Changing a minibinder against a TfoX N-terminal domain-containing protein

The target is a TfoX N-terminal domain-containing protein from unclassified Rhodospirillales.

Target sequence: MVSIFGTKDKKPPPSAPVPLNWARNKNGKFNKFVTLDVARAGIAGGGIFVLWHSGAKPRWVMVGASADLAKDIRKLLDDEELLEYNVHGGLFVSWAPVRPEYHAGVIKYLRESMKPLIDRGPPSPEDVDPIPVTAPGGAGRPNE

Starting binder sequence: NPKTKEDFFEETLAFEEEHAQIFKNFMAEADKLPESEKSEARRKYRLYMGKKQAGFKARIKREKAENGVPDDNGYEE

Folding the sequences together gives this model.
């Protein structure tokens, strides 16, 4: 996928969120987190990752920006706080390639729109404009 | 009496509560291990939990069909 904004003459973002290429497996479904084979999942480069659970009351669990998605997602497999949420119907994960200069704006938007249960890292800077993007599944809520 | 949609919702919540306690017990035991061994302990938990959830989801899907309750299909879509 080309960059979110593609060209040097980028117009202001449209009122509708920009679609991101959220990763799915070969069957067209999102990957189950705890059985993800990071080495075989085709994860390359930097971008944004999202985790959610599909329990009785589905929730977004974590969003993050990464310069090396495979490395950071692999580390999350050992994250105890994150692993706790797997009891709620299982954790699911997706990622999307995003150029580094857009990470802060996309994360600002996603943190505000998703309100993930695990909120890590420093608060988004006030002077960064949020960049509206689609969530995995397209409806703005987990697995809906 | 046949099980209702609310009955299956309540069963799912109960499963989550039971396994939240199992998680806490597991992590308390894992915390006793040297740091170098915690990663393998967490991997074993992930495998255990994956199997339990797959079994639970399969049972709920079958029972919903037997009770005429639509499955909202835990689609990963």
């Amino acid at each position: 996928m080309v960059s979110i904004f593609g060209t040097k003459d980028k117009k202001p973002p449209p009122s509708a969120p920009v679609p991101l290429n959220w990763a799915r497996n070969k069957n067209g479904k999102f990957n189950k987190f705890v059985t993800l084979d990071v080495a075989r999942a085709g994860i390359a480069g930097g971008g944004i990752f999202v985790l959610w659970h599909s329990g009785a009351k589905p929730r977004w669990v974590m969003v993050g920006a990464s310069a090396d998605l495979a490395k950071d997602i692999r580390k999350l497999l050992d994250d105890e706080e994150l692993l706790e949420y797997n009891v709620h119907g299982g954790l699911f994960v997706s990622w999307a390639p995003v150029r580094p200069e857009y990470h802060a704006g996309v994360i600002k938007y996603l943190r505000e729109s998703m309100k993930p249960l695990i909120d890590r890292g420093p608060p988004s800077p006030e002077d960064v404009d949020p960049i509206p993007v689609t969530a995995p599944g397209g409806a703005g809520r987990p697995n809906e | 009496n046949p099980k209702t949609k609310e009955d299956f919702f309540e069963e799912t919540l109960a499963f989550e509560e039971e396994h939240a306690q199992i998680f806490k017990n597991f992590m308390a035991e894992a915390d006793k291990l040297p740091e170098s061994e915690k990663s393998e302990a967490r991997r074993k938990y992930r495998l255990y939990m994956g199997k339990k959830q797959a079994g639970f989801k399969a049972r709920i899907k079958r029972e919903k069909a037997e009770n005429g309750v639509p499955d909202d299909n835990g689609y990963e879509e």

Every structure here is computed, and every effect on binding comes from a model's assessment of the interface rather than from measurement.

1. Q: Binder Ser39 hydrogen-bonds to target Asp78, while binder Glu76 makes a backbone hydrogen bond with target Phe30 and lies against Phe92. Does Ser39→Lys + Glu76→Trp enhance binding? A: Yes, predicted binding improves, and this mutant becomes the incumbent, the design to beat. Lys39 rests against target Asp78, and Trp76 meets target Trp52, Trp60, Arg141 and Pro142. Burying a large ring and placing a positive charge beside an acid could both help.

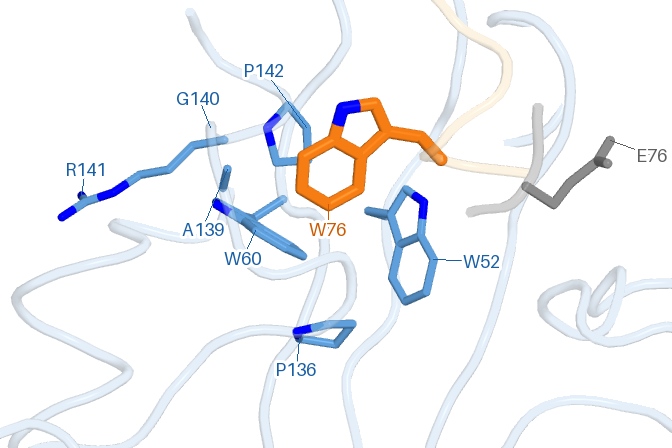
Glu76→Trp near target Trp52, Trp60, Arg141 and Pro142, with the old side chain gray, the new one orange and target residues blue. Only one of the repeated predictions is pictured each time, with dashes for its possible hydrogen bonds; the text counts only contacts that most of the models share.

2. Q: Glu16, in the binder's first helix, touches target Gly55 and hydrogen-bonds to His88 and the Ala56 backbone. Does Glu16→Ala affect binding? A: It seems to: modelled binding weakens. Alanine touches target Val87 and His88 but makes neither hydrogen bond, which probably explains the loss.

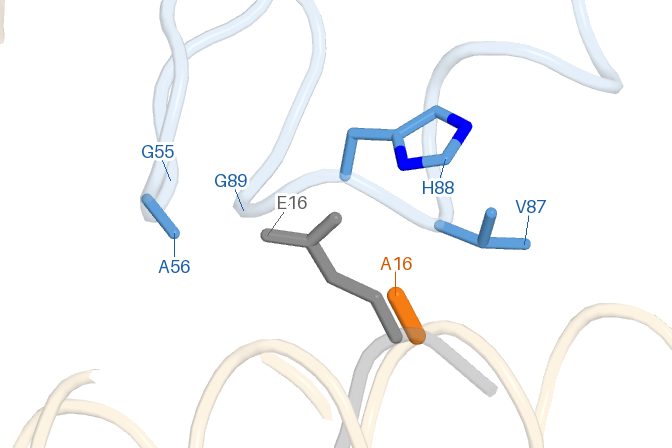
Glu16→Ala beside target Gly55, Ala56 and His88.

3. Q: The binder's last residue, Glu77, hydrogen-bonds to target Ser54, pairs backbones with Phe30 and touches Phe92. Does the Glu77→Asn mutant retain less affinity than the incumbent? A: No, it is predicted to retain about the same, and the incumbent stays. Asparagine only grazes target Lys29 and Phe30, so the glutamate's contacts may be worth little.

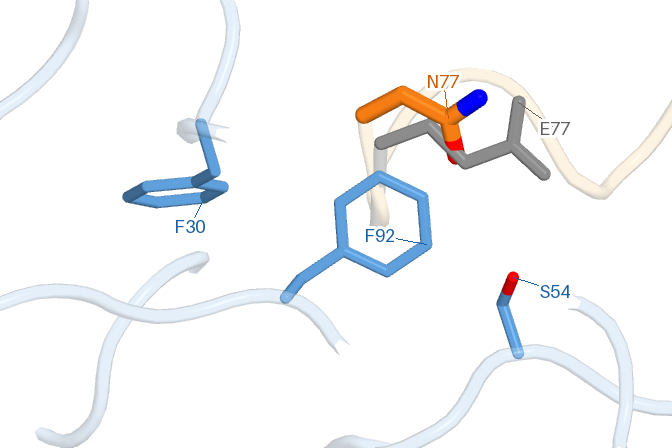
Glu77→Asn with target Phe30, Ser54 and Phe92.

4. Q: Thr12, in the binder's first helix, sits against target Ala56. Does Thr12→Asp enhance binding? A: Yes, the predicted gain is large, and Asp12 is carried forward. It still sits against Ala56. Binder Arg42 gains a salt bridge to target Asp78, but that also appeared in the previous mutant without benefit, so the contacts leave this gain unexplained.

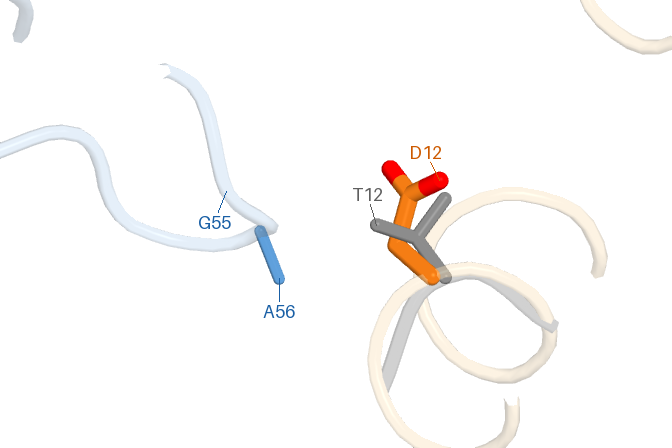
Thr12→Asp next to target Gly55 and Ala56.

5. Q: Leu47, in the binder's second helix, has no lasting target contact, while binder Glu77 meets target Phe30 and Phe92. Does Leu47→Gln + Glu77→Gln affect binding? A: It seems to: computed binding weakens. Neither glutamine holds a stable contact. Since losing Glu77's contacts cost little earlier, Leu47 may support the binder's own fold, though the two changes are not separated here.

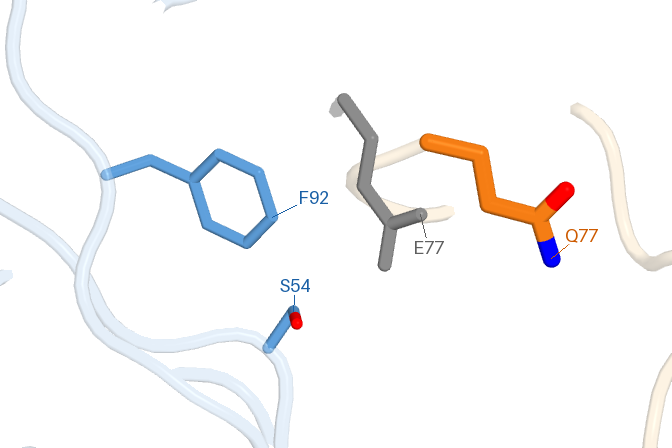
Glu77→Gln with target Ser54 and Phe92.

6. Q: Binder Phe23 covers Leu83, Glu84 and Val87 on a target helix, and binder loop residue Asn73 brushes target Ser54. Does Phe23→Leu + Asn73→Leu retain less affinity? A: Yes, it is expected to retain less. Leu23 reaches the same three residues, and Leu73 only skims target Ser54 and Gly55. The smaller Leu23 may cover its patch less fully, but either change could be responsible.

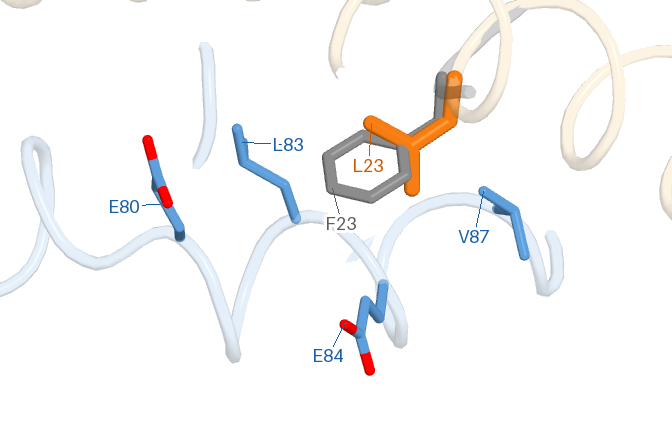
Phe23→Leu against target Leu83, Glu84 and Val87.

7. Q: Binder His19 leans on target Val87, and binder Glu77 still meets target Phe30 and Phe92. Does His19→Thr + Glu77→Gln enhance binding? A: Yes, modelled binding improves, and both changes join the incumbent. Thr19 keeps the Val87 contact and adds a hydrogen bond to its backbone, while Gln77 keeps only Phe92. Binder Ala20 and Tyr45 now reach target Val87 and Leu83, respectively. A smaller residue at 19 may let the helices sit closer, though neither change is tested alone.

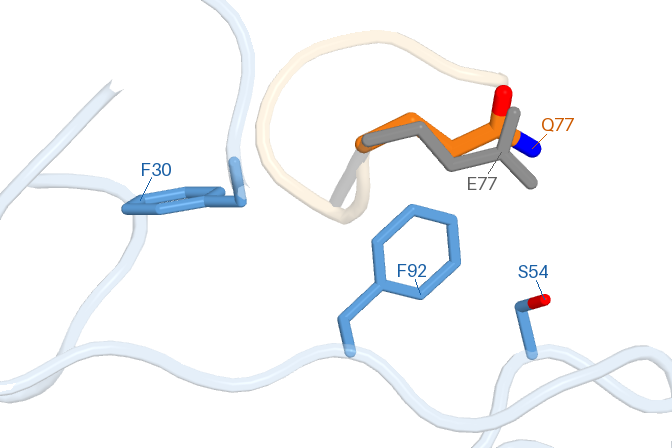
Glu77→Gln near target Phe30, Ser54 and Phe92.

8. Q: Binder Thr19 now touches target Val87 and hydrogen-bonds to its backbone. Does Thr19→Glu affect binding? A: It doesn't appear to: the prediction is about level, and Thr19 stays. Glutamate still touches target Val87 and bonds to the Gly89 backbone instead, so one polar link may substitute for another.

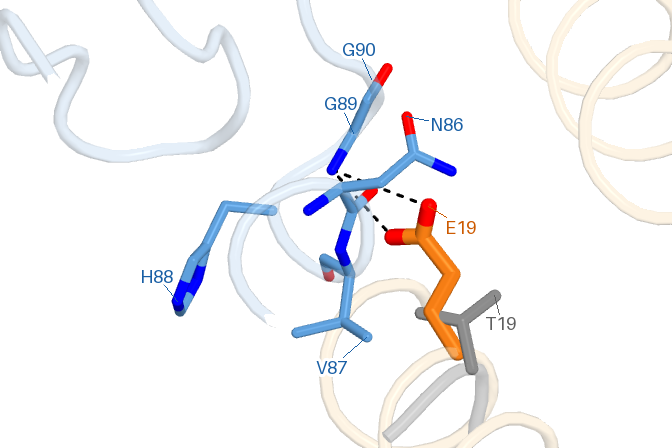
Thr19→Glu alongside target Val87, His88 and Gly89.

9. Q: Binder Glu16 bridges two target loops through hydrogen bonds to the Ala56 backbone and His88. Does Glu16→Asp retain less affinity? A: Yes, far less in the prediction. Aspartate touches target His88 and bonds to the Gly89 backbone, but both original hydrogen bonds disappear. Binder Phe9, Asp12 and Lys57 also lose contacts. The charge is the same, so the side chain, one carbon shorter, probably cannot span the two loops.

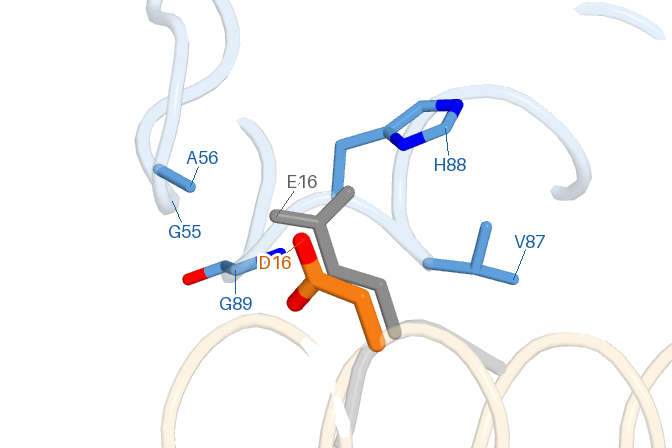
Glu16→Asp among target Ala56, His88 and Gly89.

10. Q: Binder Thr19 bonds to target Val87. Arg46, in the binder's second helix, lies on target Val34, Leu77 and Leu83, bonds to the Leu77 backbone and forms a salt bridge with Asp78. Does Thr19→Trp + Arg46→Tyr enhance binding? A: No, predicted binding falls sharply. Trp19 hardly reaches Val87, and Tyr46 keeps only Val34 and Leu83. Polar links vanish at both positions, and either loss could matter.

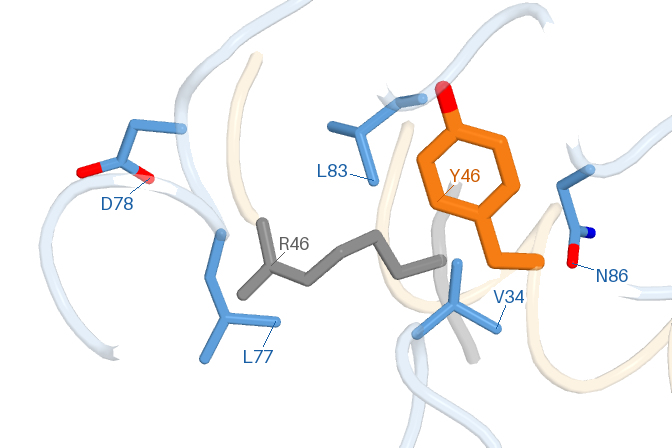
Arg46→Tyr facing target Val34, Leu77, Asp78 and Leu83.

11. Q: Binder Arg42 touches target Leu83 and forms salt bridges with Asp78 and Glu80, while binder loop residue Tyr75 rests on target Gly137 and Arg141. Does Arg42→Phe + Tyr75→Asn affect binding? A: It doesn't appear to: computed binding is about the same, and neither change is kept. Phe42 lies against all three of the arginine's partners, while Asn75 makes only glancing contacts. Packing may make up for the lost salt bridges, or the two changes may offset each other.

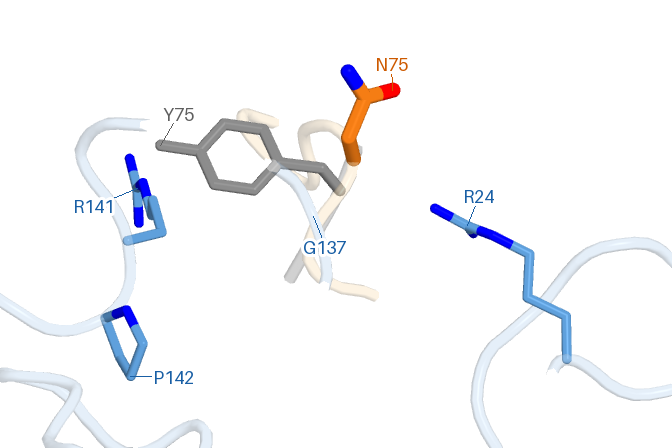
Tyr75→Asn near target Arg24, Gly137 and Arg141.

12. Q: Binder Thr19 bonds to the target's Val87 backbone, and binder Tyr75 touches target Gly137 and Arg141. Does Thr19→Leu + Tyr75→Phe retain less affinity? A: Yes, it is predicted to retain less. Phe75 keeps both contacts and adds target Pro136. Leu19 touches Val87 without a hydrogen bond, and binder Ala20 and Phe23 lose hold of that valine. Position 19 is the likelier cause, as the polar glutamate was tolerated there.

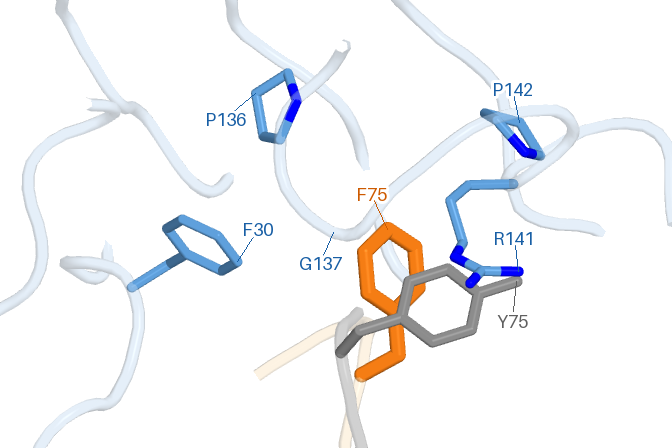
Tyr75→Phe beside target Pro136, Gly137 and Arg141.

13. Q: Binder Glu16 bonds to target Ala56 and His88, and binder Phe23 covers target Leu83, Glu84 and Val87. Does Glu16→Ala + Phe23→Ile enhance binding? A: No, predicted binding is much weaker. The model finds no reliable placement for the binder, so new contacts cannot be read. Ala16 was already unfavorable alone, and losing the ring may loosen a second hold on the same helix.

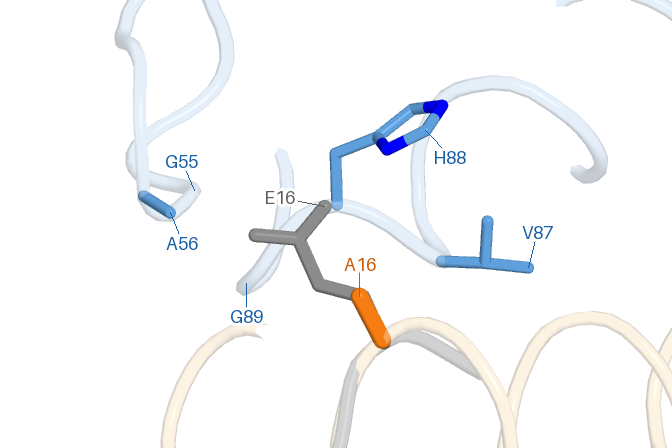
Glu16→Ala, laid onto the earlier design's pose, with target Gly55, Ala56 and His88.

14. Q: Binder Arg46 combines packing on target Val34, Leu77 and Leu83 with polar links to Leu77 and Asp78. Does Arg46→Leu affect binding? A: It seems to: modelled binding weakens. Like tyrosine, leucine keeps only Val34 and Leu83. This single change suggests that hydrophobic contact is not enough here, and that the arginine's long reach and charged tip matter.

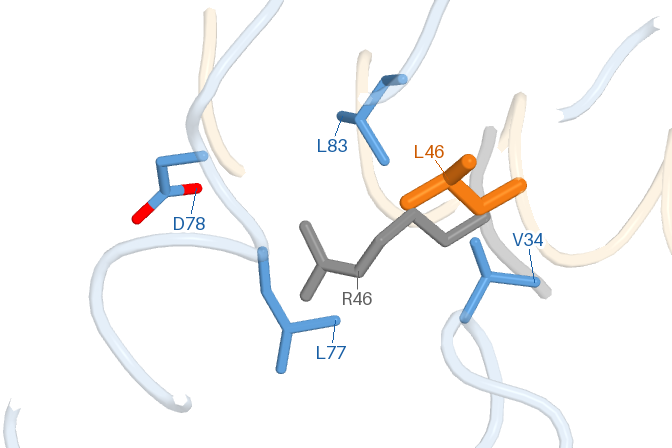
Arg46→Leu with target Val34, Leu77, Asp78 and Leu83.

15. Q: Binder Glu16 links target Ala56 and His88, and binder Arg42 pairs with target Asp78 and Glu80. Does Glu16→Leu + Arg42→Tyr retain less affinity? A: Yes, it is expected to retain far less, and no trustworthy arrangement of the complex emerges. Leucine cannot make the glutamate's hydrogen bonds. Because a ring at 42 was tolerated earlier, position 16 is the stronger suspect.

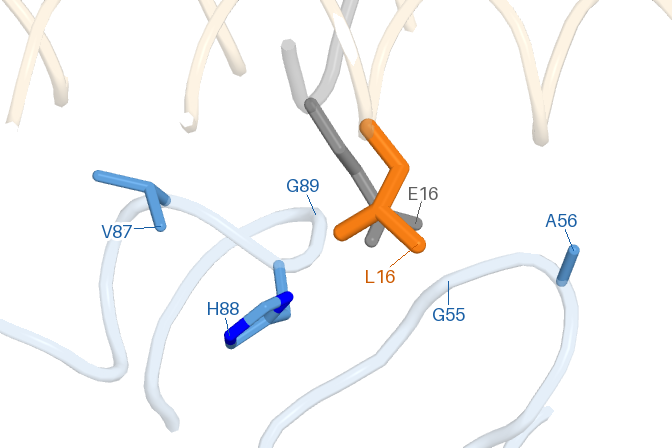
Glu16→Leu near target Gly55, Ala56 and His88.

16. Q: Binder Glu16 holds target Ala56 and His88, while binder Phe23 lies across target Leu83, Glu84 and Val87. Does Glu16→Ile + Phe23→Tyr enhance binding? A: No, computed binding drops steeply. The binder shifts position, with Ile16 touching only His88 and Tyr23 leaving Leu83. Losing the hydrogen bonds at 16 may let the helix slide, although the tyrosine could contribute.

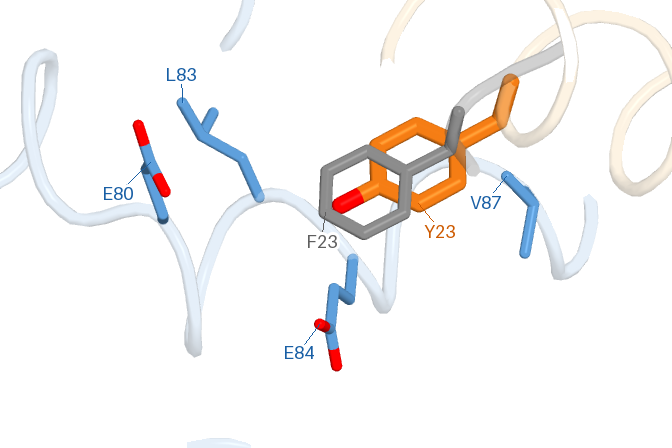
Phe23→Tyr beside target Glu80, Leu83, Glu84 and Val87.

17. Q: The incumbent still has Glu16 bonded to the target's two loops and Phe23 against the target's helix. Does Glu16→Gly + Phe23→Leu affect binding? A: It seems to: predicted binding weakens greatly. Leu23 keeps target Leu83, Glu84 and Val87, but Gly16 scarcely reaches Val87, and binder Phe9 and Lys57 lose contacts. Glycine has no side chain to bridge the loops and may also destabilize the binder's helix.

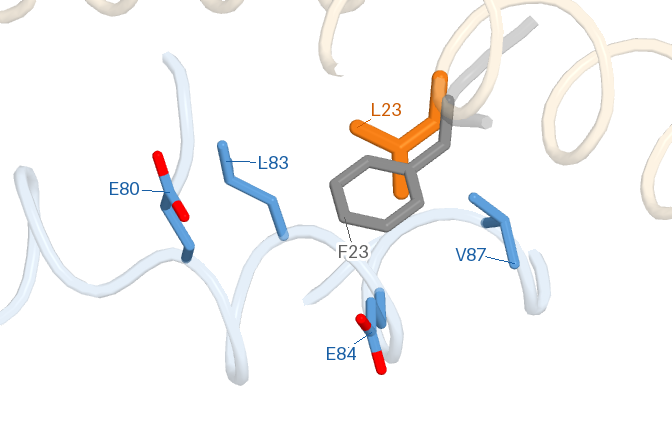
Phe23→Leu facing target Leu83, Glu84 and Val87.

18. Q: Binder Phe23 spreads its ring over target Leu83, Glu84 and Val87. Does Phe23→Val alone retain less affinity? A: Yes, the model predicts less. Valine keeps Leu83 and Val87 but misses Glu84, and binder Ala20 loses its contact with Val87. A small branched side chain probably covers too little of this surface, which fits the earlier mutants carrying leucine or isoleucine.

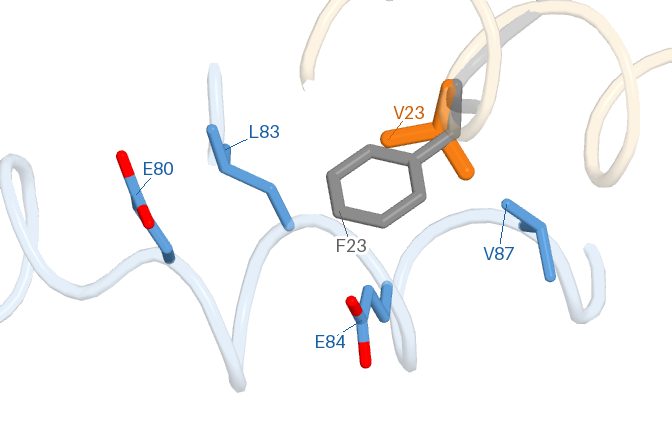
Phe23→Val against target Leu83, Glu84 and Val87.

19. Q: Binder Phe23 touches target Leu83, Glu84 and Val87, and binder Arg42 meets target Asp78, Glu80 and Leu83. Does Phe23→Tyr + Arg42→Tyr enhance binding? A: No, predicted binding is essentially unaltered, and the incumbent stays. Tyr23 keeps all three contacts and bonds to the Glu80 backbone. Tyr42 lies on Asp78 and Leu83 and hydrogen-bonds to Glu80. Since the tyrosines are tolerated together, the large losses when each accompanied a Glu16 change probably came mainly from position 16.

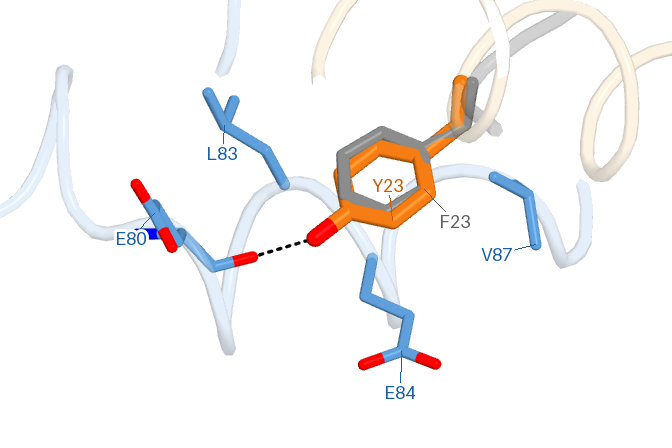
Phe23→Tyr with target Glu80, Leu83, Glu84 and Val87.

The best design overall is mutant 7, which carries Thr12→Asp + His19→Thr + Ser39→Lys + Glu76→Trp + Glu77→Gln. It is predicted to bind far better than the starting design, with a confidently modelled interface.

Final binder sequence: NPKTKEDFFEEDLAFEEETAQIFKNFMAEADKLPESEKKEARRKYRLYMGKKQAGFKARIKREKAENGVPDDNGYWQ

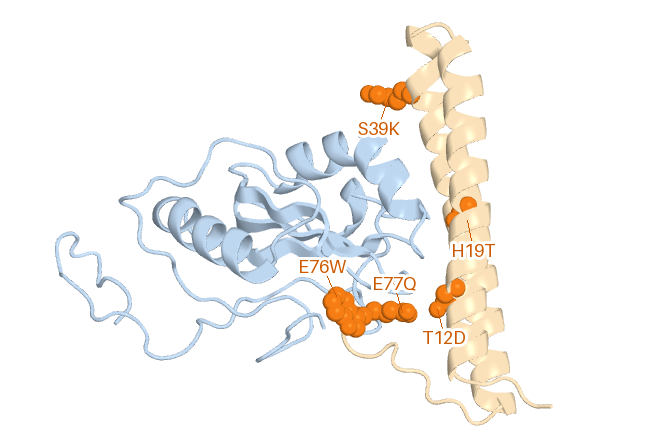
The whole final complex, with the target pale blue, the binder pale orange and side chains that differ from the start as orange spheres.

For this target, the predictions favor three main holds. Binder position 16 needs glutamate, long and polar enough to bond to both target His88 and the Ala56 backbone. Position 23 suits an aromatic ring over target Leu83, Glu84 and Val87. Position 46 suits arginine, which packs on target Val34 and Leu83 while bonding to Leu77 and Asp78.

Around these, the predictions favor aspartate at binder position 12, for reasons the contacts do not reveal, and threonine or glutamate at 19, bonding to the target backbone. Lys39 beside target Asp78 and Trp76 against target Trp52 and Pro58 are favored as a pair. Binder positions 42, 75 and 77 appear more forgiving. The changes to avoid are shorter or nonpolar residues at 16, smaller aliphatic ones at 23, loss of the arginine at 46 and, less certainly, large hydrophobic residues at 19.